# An antibody Fv against ribosomal protein uL22

The target was uL22, a protein of the large subunit of the bacterial ribosome, and the binder was an antibody Fv. Every structure and binding effect described here came from a predictive model, so each is a plausible estimate and none is a measurement.

Target sequence: MEVKAIVKTVRVTPRKARLVLDEIRGLDVDHAAAILRYTPNSASKVIAKVLDSAIANATNNHQLDEEKLYISACYADEGVTMKRFRPRAKGSAAPIMKRTSHITVVVSERA

Starting design: VH: EVQLQQSGPELEKPGASVKISCKASGYIFTFHRMNWVKQSNGKSLEWIGNIFPLLDLTSYNQKFKGRATLTVDKSSSTAYMQLKSLTSEDSAVYYCARKDLPIGSIAYWGQGTTLTVSS VL: DIQMTQSPASLSASVGETVTITCRASKNVGNDLAWYQQKQGKSPQLLVYNANSLFEGVPSRFSGSGSGTQFSLKINSLQPEDFGSYYCQHRYSSPRTFGGGTKLEIK

Computed backbone of the complex, before any changes:
């Protein structure tokens, strides 16, 4: 049985998210949670919240055994790209592009 | 070396509450679930539940849900088990215990805490 | 919950004998089975994990076998330090239930 959590349109690039997700794919959820807390970047904080939600859903809603939970799948999809303008000294603004991601974490019990 | 040092023996009356402590050393406390096990009459072993200190996530044996409360103090690397509404059937030895992560079975045990509930 | 039935409940044996303790699970638990030894007044100690793997430091006279619903712990050539209680425990699902125990006493 697979249980997932998704967060949409987070201000983390898909590339940065994928680097962190690659570190935790296939790990026990306790081990992955520890890695995410000790990896100091914005992607890790977002992914930790998604993982926490997946664990809570698995244990509270599906009565799965948290000691057997592992990350069976995790991925980042490209979200919308938001356009922002940064003020400049001459009164003009320069566009900046803010990529977003949809982050999915799937947990399952080990066989 | 993993060490789990439990608090001393407890004597309580029916209806009271008790809180047993387990101080951990020799590993990163927040990375490992702490299990609690009851041993009745020097024989019967029952798993009470566990807590993952990093996330404060608890899992309980349904038999103990509502009566047992598992907590941690991360700063002192100490886990706690509280039992409420004690009866003489709660008289037992209580262990904290941790599994060996690669092995997946409990490998490290506290020395046990004897609880006596006099009726 | 998965029930773990141990037999015998008690067993008397002499030093040097070979004994076998069995454990039956009410559901298939695969190889998710551990054996514990508990000497009087002490905490349980892990002997066997994954049904047949010896924990570090456990003498080779101990062996575990079985899978699914039927498991055995065999102790060859009993030593004085082997007397005590033995428990199986599954880790297939929550809650992790224990067997009722087998008390091994000196004859």

Residues are numbered sequentially along each chain, not by an antibody scheme. Binder residues carry HC (heavy chain) or LC (light chain), and all others belong to the target.

The starting Fv sat on a largely helical surface. HC F31 lay against target A34 and Y38, HC F52 against D30 and A33, HC L54 against A33, A34 and R37, and HC L55 against D52.

The rest of the interface was mostly polar. HC R33 formed salt bridges with target D30 and E66, while HC N50 and HC S59 hydrogen-bonded to E67 and E66, respectively. LC R96 paired with D65 and E67, and LC D32 with K68. Backbone hydrogen bonds linked LC Y92 to K68 and LC S94 to D65.

## HC N50Y

With HC N50Y in CDR-H2, predicted affinity fell. The asparagine had hydrogen-bonded to target E67, whereas the tyrosine variant could not be placed reliably on the target. A large ring may fit poorly where a compact amide met the carboxylate. The starting Fv remained the working design.

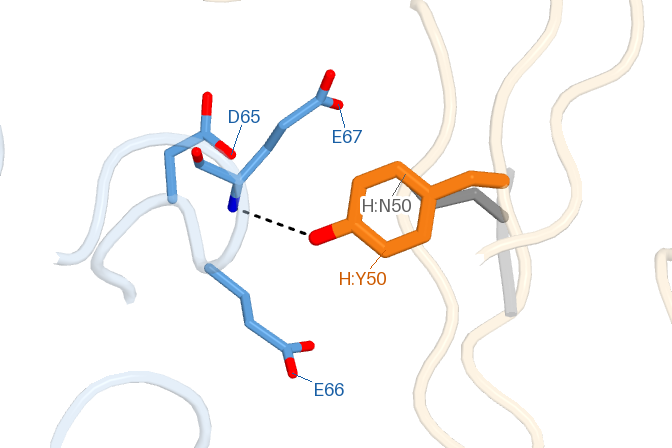
HC N50Y near target D65, E66 and E67, with the old side chain in gray, the new one in orange and target residues in blue. Dashes in these pictures mark polar contacts in a single prediction; the text counts only contacts that most of the models share.

## HC T58I

The CDR-H2 substitution HC T58I raised predicted affinity greatly and gave the new working design. The threonine had only grazed target E66, and the isoleucine made no lasting contact.

The gains appeared in CDR-H3, where HC K99 formed a salt bridge with target D30, HC L101 settled against D30, and HC P102 met H31. Meanwhile HC R33 lost its packing against E66, though not its salt bridge, and LC Y92 lost its backbone bond to K68. The effect was presumably indirect, perhaps a change in how the loops were presented.

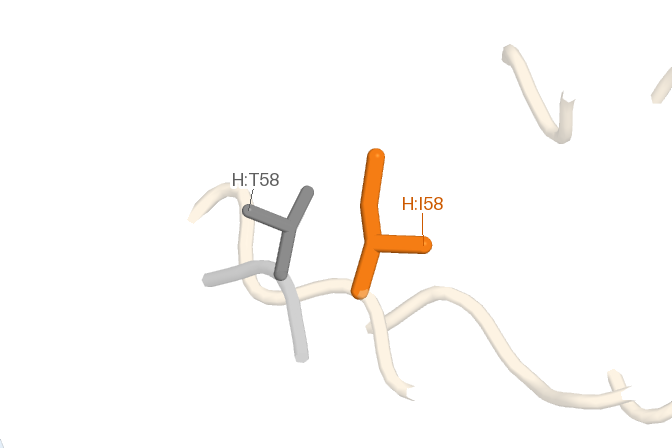
HC T58I, with no target residue near enough to be drawn.

## HC L55P and LC Y92D

The design combining HC L55P in CDR-H2 with LC Y92D in CDR-L3 ranked far lower. The leucine had reached target D52 and I55, but the proline reached only D52. The aspartate traded the tyrosine's contact with target A111 for a salt bridge and a backbone hydrogen bond to K68. HC L101 also lost touch with H31.

The new charge pair may have been a poor exchange for the lost packing, or proline may have strained the loop. Neither substitution was kept.

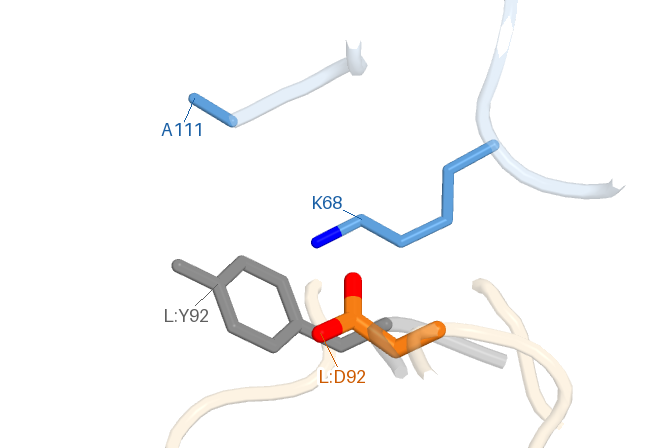
LC Y92D with target K68 and A111.

## HC N50H and LC R96N

Computed binding went down with HC N50H and LC R96N. The histidine hydrogen-bonded to target E66 and rested against E67, the asparagine's former partner. In CDR-L3, the arginine's salt bridge and packing with E67 were reduced to a hydrogen bond. Removing a positive charge beside this acidic patch was a plausible cost, although the two effects were not separated. Both substitutions were dropped.

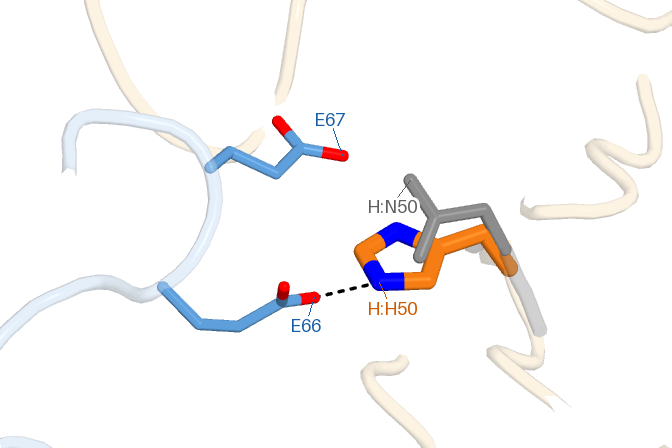
HC N50H with target E66 and E67.

## HC R33Y

HC R33Y, in CDR-H1, was strongly disfavored by the calculation. The arginine had formed salt bridges with target D30 and E66 and lain against D30 and E67. With tyrosine, the model found no dependable binding arrangement. A neutral ring probably could not replace a flexible cation spanning acidic residues from two helices, and the arginine stayed.

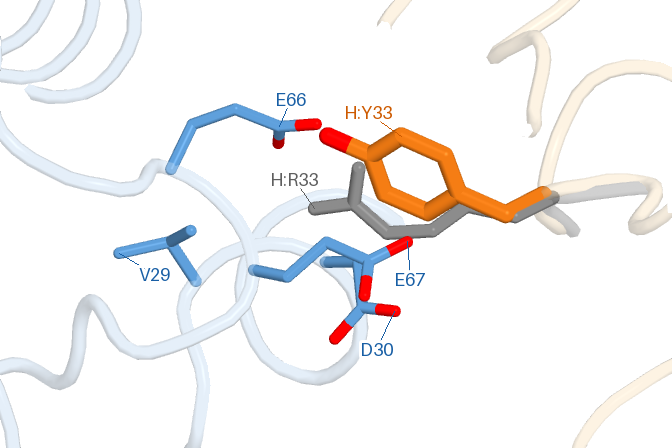
HC R33Y laid onto the earlier design's pose, with target V29, D30, E66 and E67.

## HC L55Y and HC P102L

Predicted affinity dropped sharply when HC L55Y was paired with HC P102L. HC L55 had contacted target D52 and I55, and HC P102 had contacted H31, but the variant's position was too uncertain to assign new contacts. Extra bulk in CDR-H2 or a loosened CDR-H3 could have been responsible. The working design was unchanged.

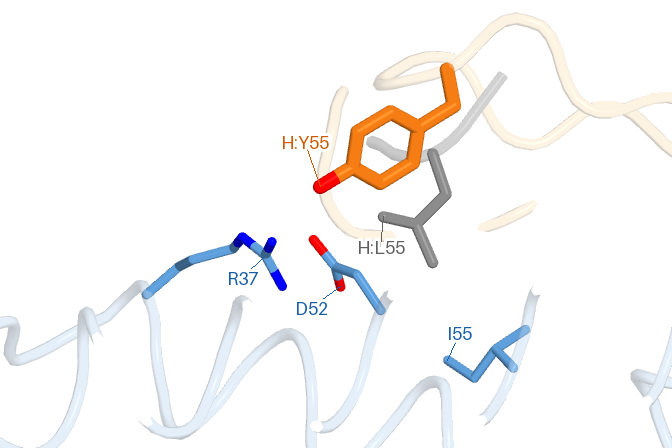
HC L55Y laid onto the earlier design's pose, with target R37, D52 and I55.

## HC F52L and HC L55D

Together, HC F52L and HC L55D ranked much lower. The phenylalanine had covered target D30, and the leucine D52 and I55. No trustworthy complex emerged for the variant. An aspartate facing D52 would invite repulsion, and losing the aromatic ring may have added to the cost. The pair was set aside.

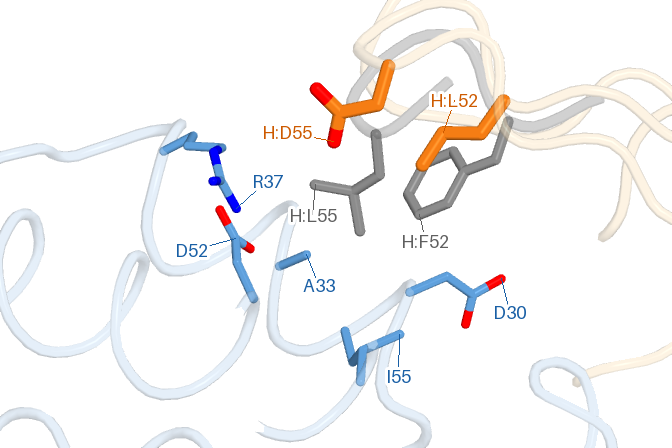
HC L55D and HC F52L laid onto the earlier design's pose, with target D30, A33, R37, D52 and I55.

## HC F31Y and HC K99P

HC F31Y with HC K99P was expected to reduce affinity. The CDR-H1 ring stayed against target Y38 but exchanged R37 for A34. In CDR-H3, proline abolished the lysine's salt bridge to D30, and nearby HC L101 lost both D30 and H31.

HC R33 gained a salt bridge to target E67, and LC Y92 regained its backbone bond to K68. The weakened CDR-H3 contact seemed the likelier cause, though it was not isolated. Neither change was retained.

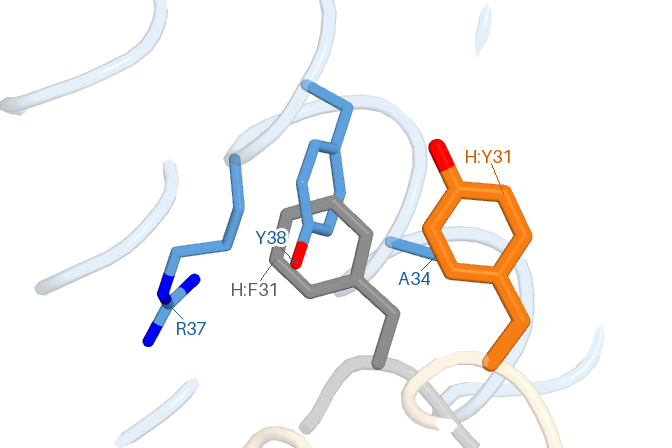
HC F31Y with target A34, R37 and Y38.

## HC S59N and LC R91W

The calculation disfavored HC S59N combined with LC R91W. The asparagine preserved the serine's hydrogen bond to target E66. The CDR-L3 arginine had been marginally in contact with D28, and the tryptophan found no stable partner. HC K99 gained a salt bridge to E67, while HC P102 lost H31. These mixed changes did not clearly explain the result, and the working design stood.

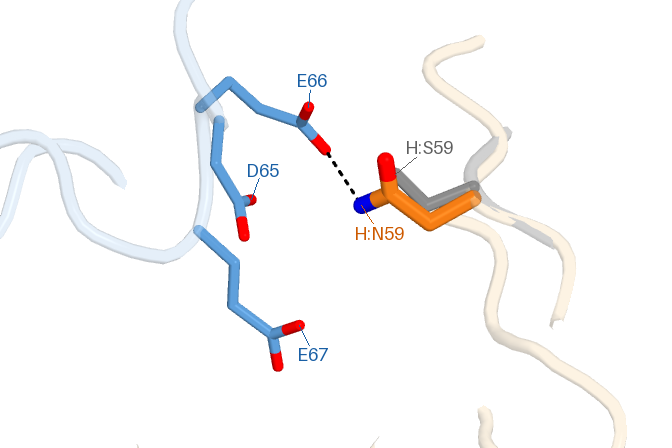
HC S59N with target D65, E66 and E67.

## HC F52Y and HC L54F

With HC F52Y and HC L54F, both in CDR-H2, computed binding went up, and this became the working design. HC F52 had rested on target D30, whereas the tyrosine hydrogen-bonded to R37. HC F54 lay against R37, as the leucine had. Arginine can donate a hydrogen bond to a hydroxyl while lying along an aromatic face, so the two rings may have cooperated.

Elsewhere, HC N50 moved its hydrogen bond from target E67 to E66, and HC R33 drew away from E67. LC Y92 and LC S93 came to rest against K68.

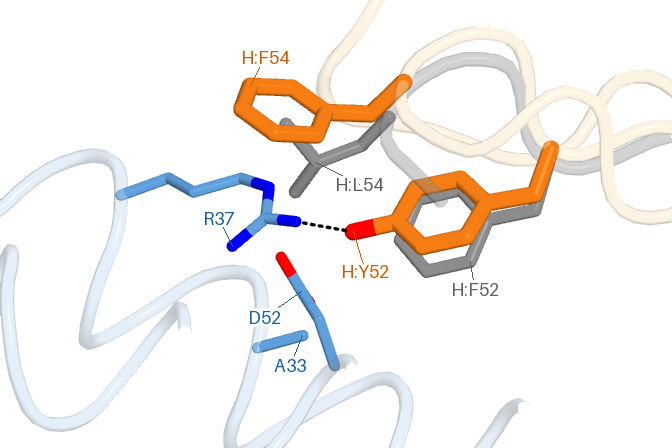
HC L54F and HC F52Y with target A33, R37 and D52, the old binder laid onto the new pose.

## HC P102L and LC D32E

HC P102L together with LC D32E lowered predicted affinity steeply. The proline had by now only brushed target H31, and the leucine made no persistent contact. In CDR-L1, the longer glutamate formed a salt bridge with K68, which the aspartate no longer held.

The binder shifted, however, breaking the hydrogen bonds from HC H32 to target Y38 and from HC Y52 to R37, and returning HC N50 to E67. The added salt bridge apparently did not make up for this rearrangement. Both substitutions were discarded.

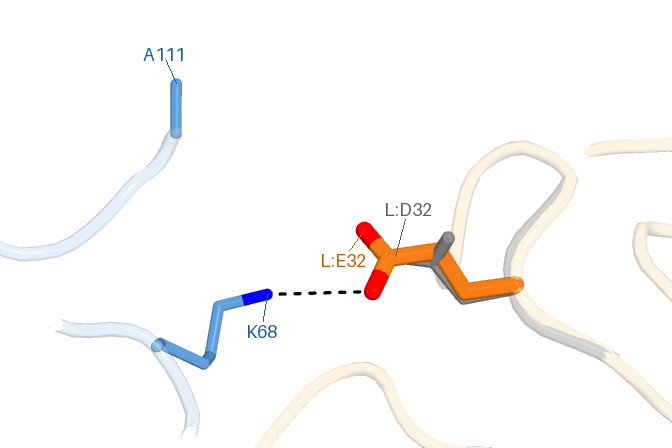
LC D32E with target K68 and A111, the old binder laid onto the new pose.

## HC Y52F and HC G104K

The design carrying HC Y52F and HC G104K ranked far below the working design. The reversion removed the hydroxyl that bonded to target R37, while the lysine replaced a CDR-H3 glycine that had no regular target contact. The complex could not be modelled with confidence, leaving either change a possible cause. Neither was carried forward.

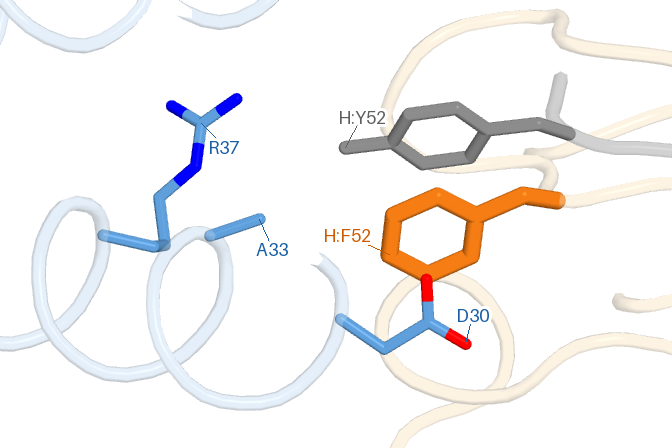
HC Y52F with target D30, A33 and R37.

## HC Y52F

On its own, HC Y52F was expected to reduce affinity greatly. Without the hydrogen bond to target R37, the Fv again had no well-defined placement, so the tyrosine was retained.

Phenylalanine had served here beside HC L54, which suggests that the hydroxyl mattered particularly beside HC F54. This design also amounted to adding HC L54F without HC F52Y, so HC L54F alone could not account for the earlier gain.

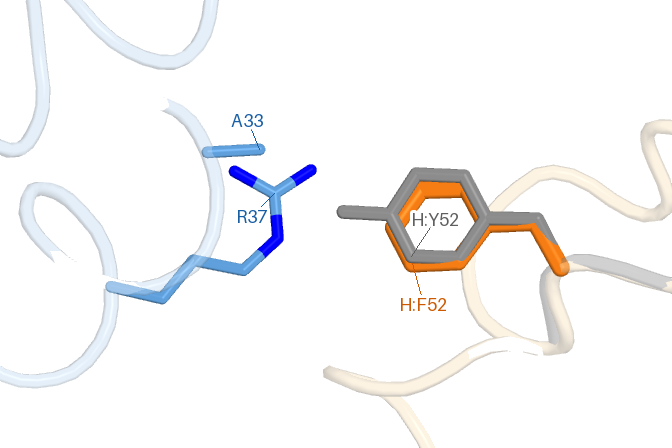
HC Y52F laid onto the earlier design's pose, with target A33 and R37.

## HC Y52F and HC P102L

Computed binding fell far with HC Y52F plus HC P102L. The tyrosine's bond to target R37 and the proline's faint contact with H31 gave way to an unresolved arrangement. The reversion alone had done much the same, so this revealed little about the leucine. The working design was kept.

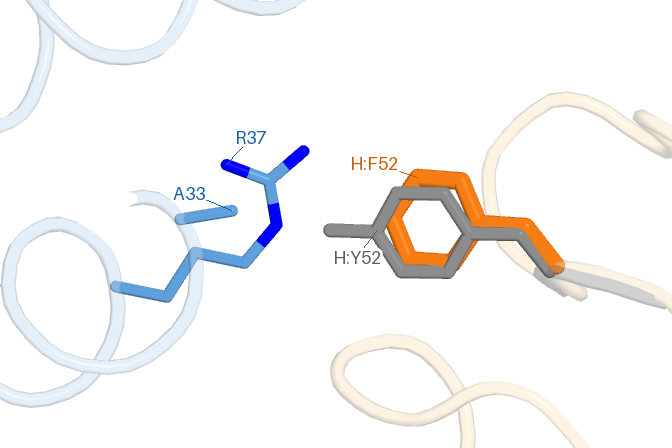
HC Y52F laid onto the earlier design's pose, with target A33 and R37.

## HC P102L

As a single substitution, HC P102L was heavily disfavored by the calculation and was not adopted. The leucine sat against target H31 more fully than the proline had, so the contacts did not explain the loss. Proline restricts the backbone and may have held CDR-H3 in a useful shape, an inference consistent with every design that carried this substitution.

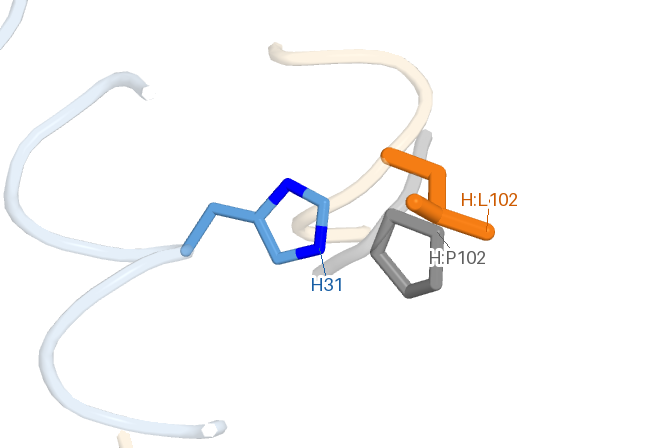
HC P102L with target H31.

## The final design

The best design carried HC F52Y, HC L54F and HC T58I, with the light chain unchanged. It ranked far higher than the start, and its interface was predicted with moderate confidence.

Final design: VH: EVQLQQSGPELEKPGASVKISCKASGYIFTFHRMNWVKQSNGKSLEWIGNIYPFLDLISYNQKFKGRATLTVDKSSSTAYMQLKSLTSEDSAVYYCARKDLPIGSIAYWGQGTTLTVSS VL: DIQMTQSPASLSASVGETVTITCRASKNVGNDLAWYQQKQGKSPQLLVYNANSLFEGVPSRFSGSGSGTQFSLKINSLQPEDFGSYYCQHRYSSPRTFGGGTKLEIK

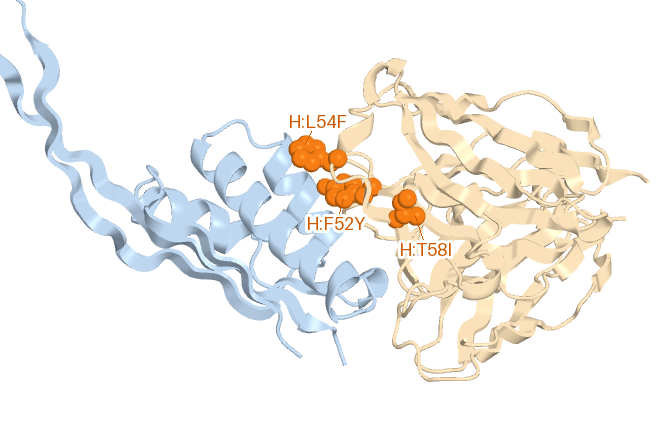
The whole final complex, with the target in pale blue, the binder in pale orange and side chains that differ from the start as orange spheres.

## What the target wants from a binder

The predictions favored positive side chains facing the target's acidic residues: HC R33 at D30 and E66, HC K99 at D30 and E67, LC R96 at E67, and LC R91 at D28. Of these, only HC R33 was tested alone. Small polar groups at HC N50 and HC S59 added hydrogen bonds to E66.

Around target R37 and Y38, the calculation favored aromatic side chains. HC F31 met both residues, HC H32 bonded to Y38, and HC F54 lay against R37, apparently needing the hydroxyl of HC Y52 beside it. Leucines at HC 55 and HC 101 covered target D52 and D30, while LC Y92 engaged K68 and A111. Isoleucine at HC 58 and proline at HC 102 were favored despite little direct contact, presumably for their influence on loop shape.

The predictions argued against tyrosine at HC 33 or HC 50, leucine at HC 102, and removing the HC Y52 hydroxyl next to HC F54. Designs that replaced HC L55 or gained a salt bridge to target K68 also ranked lower, although each carried a second substitution.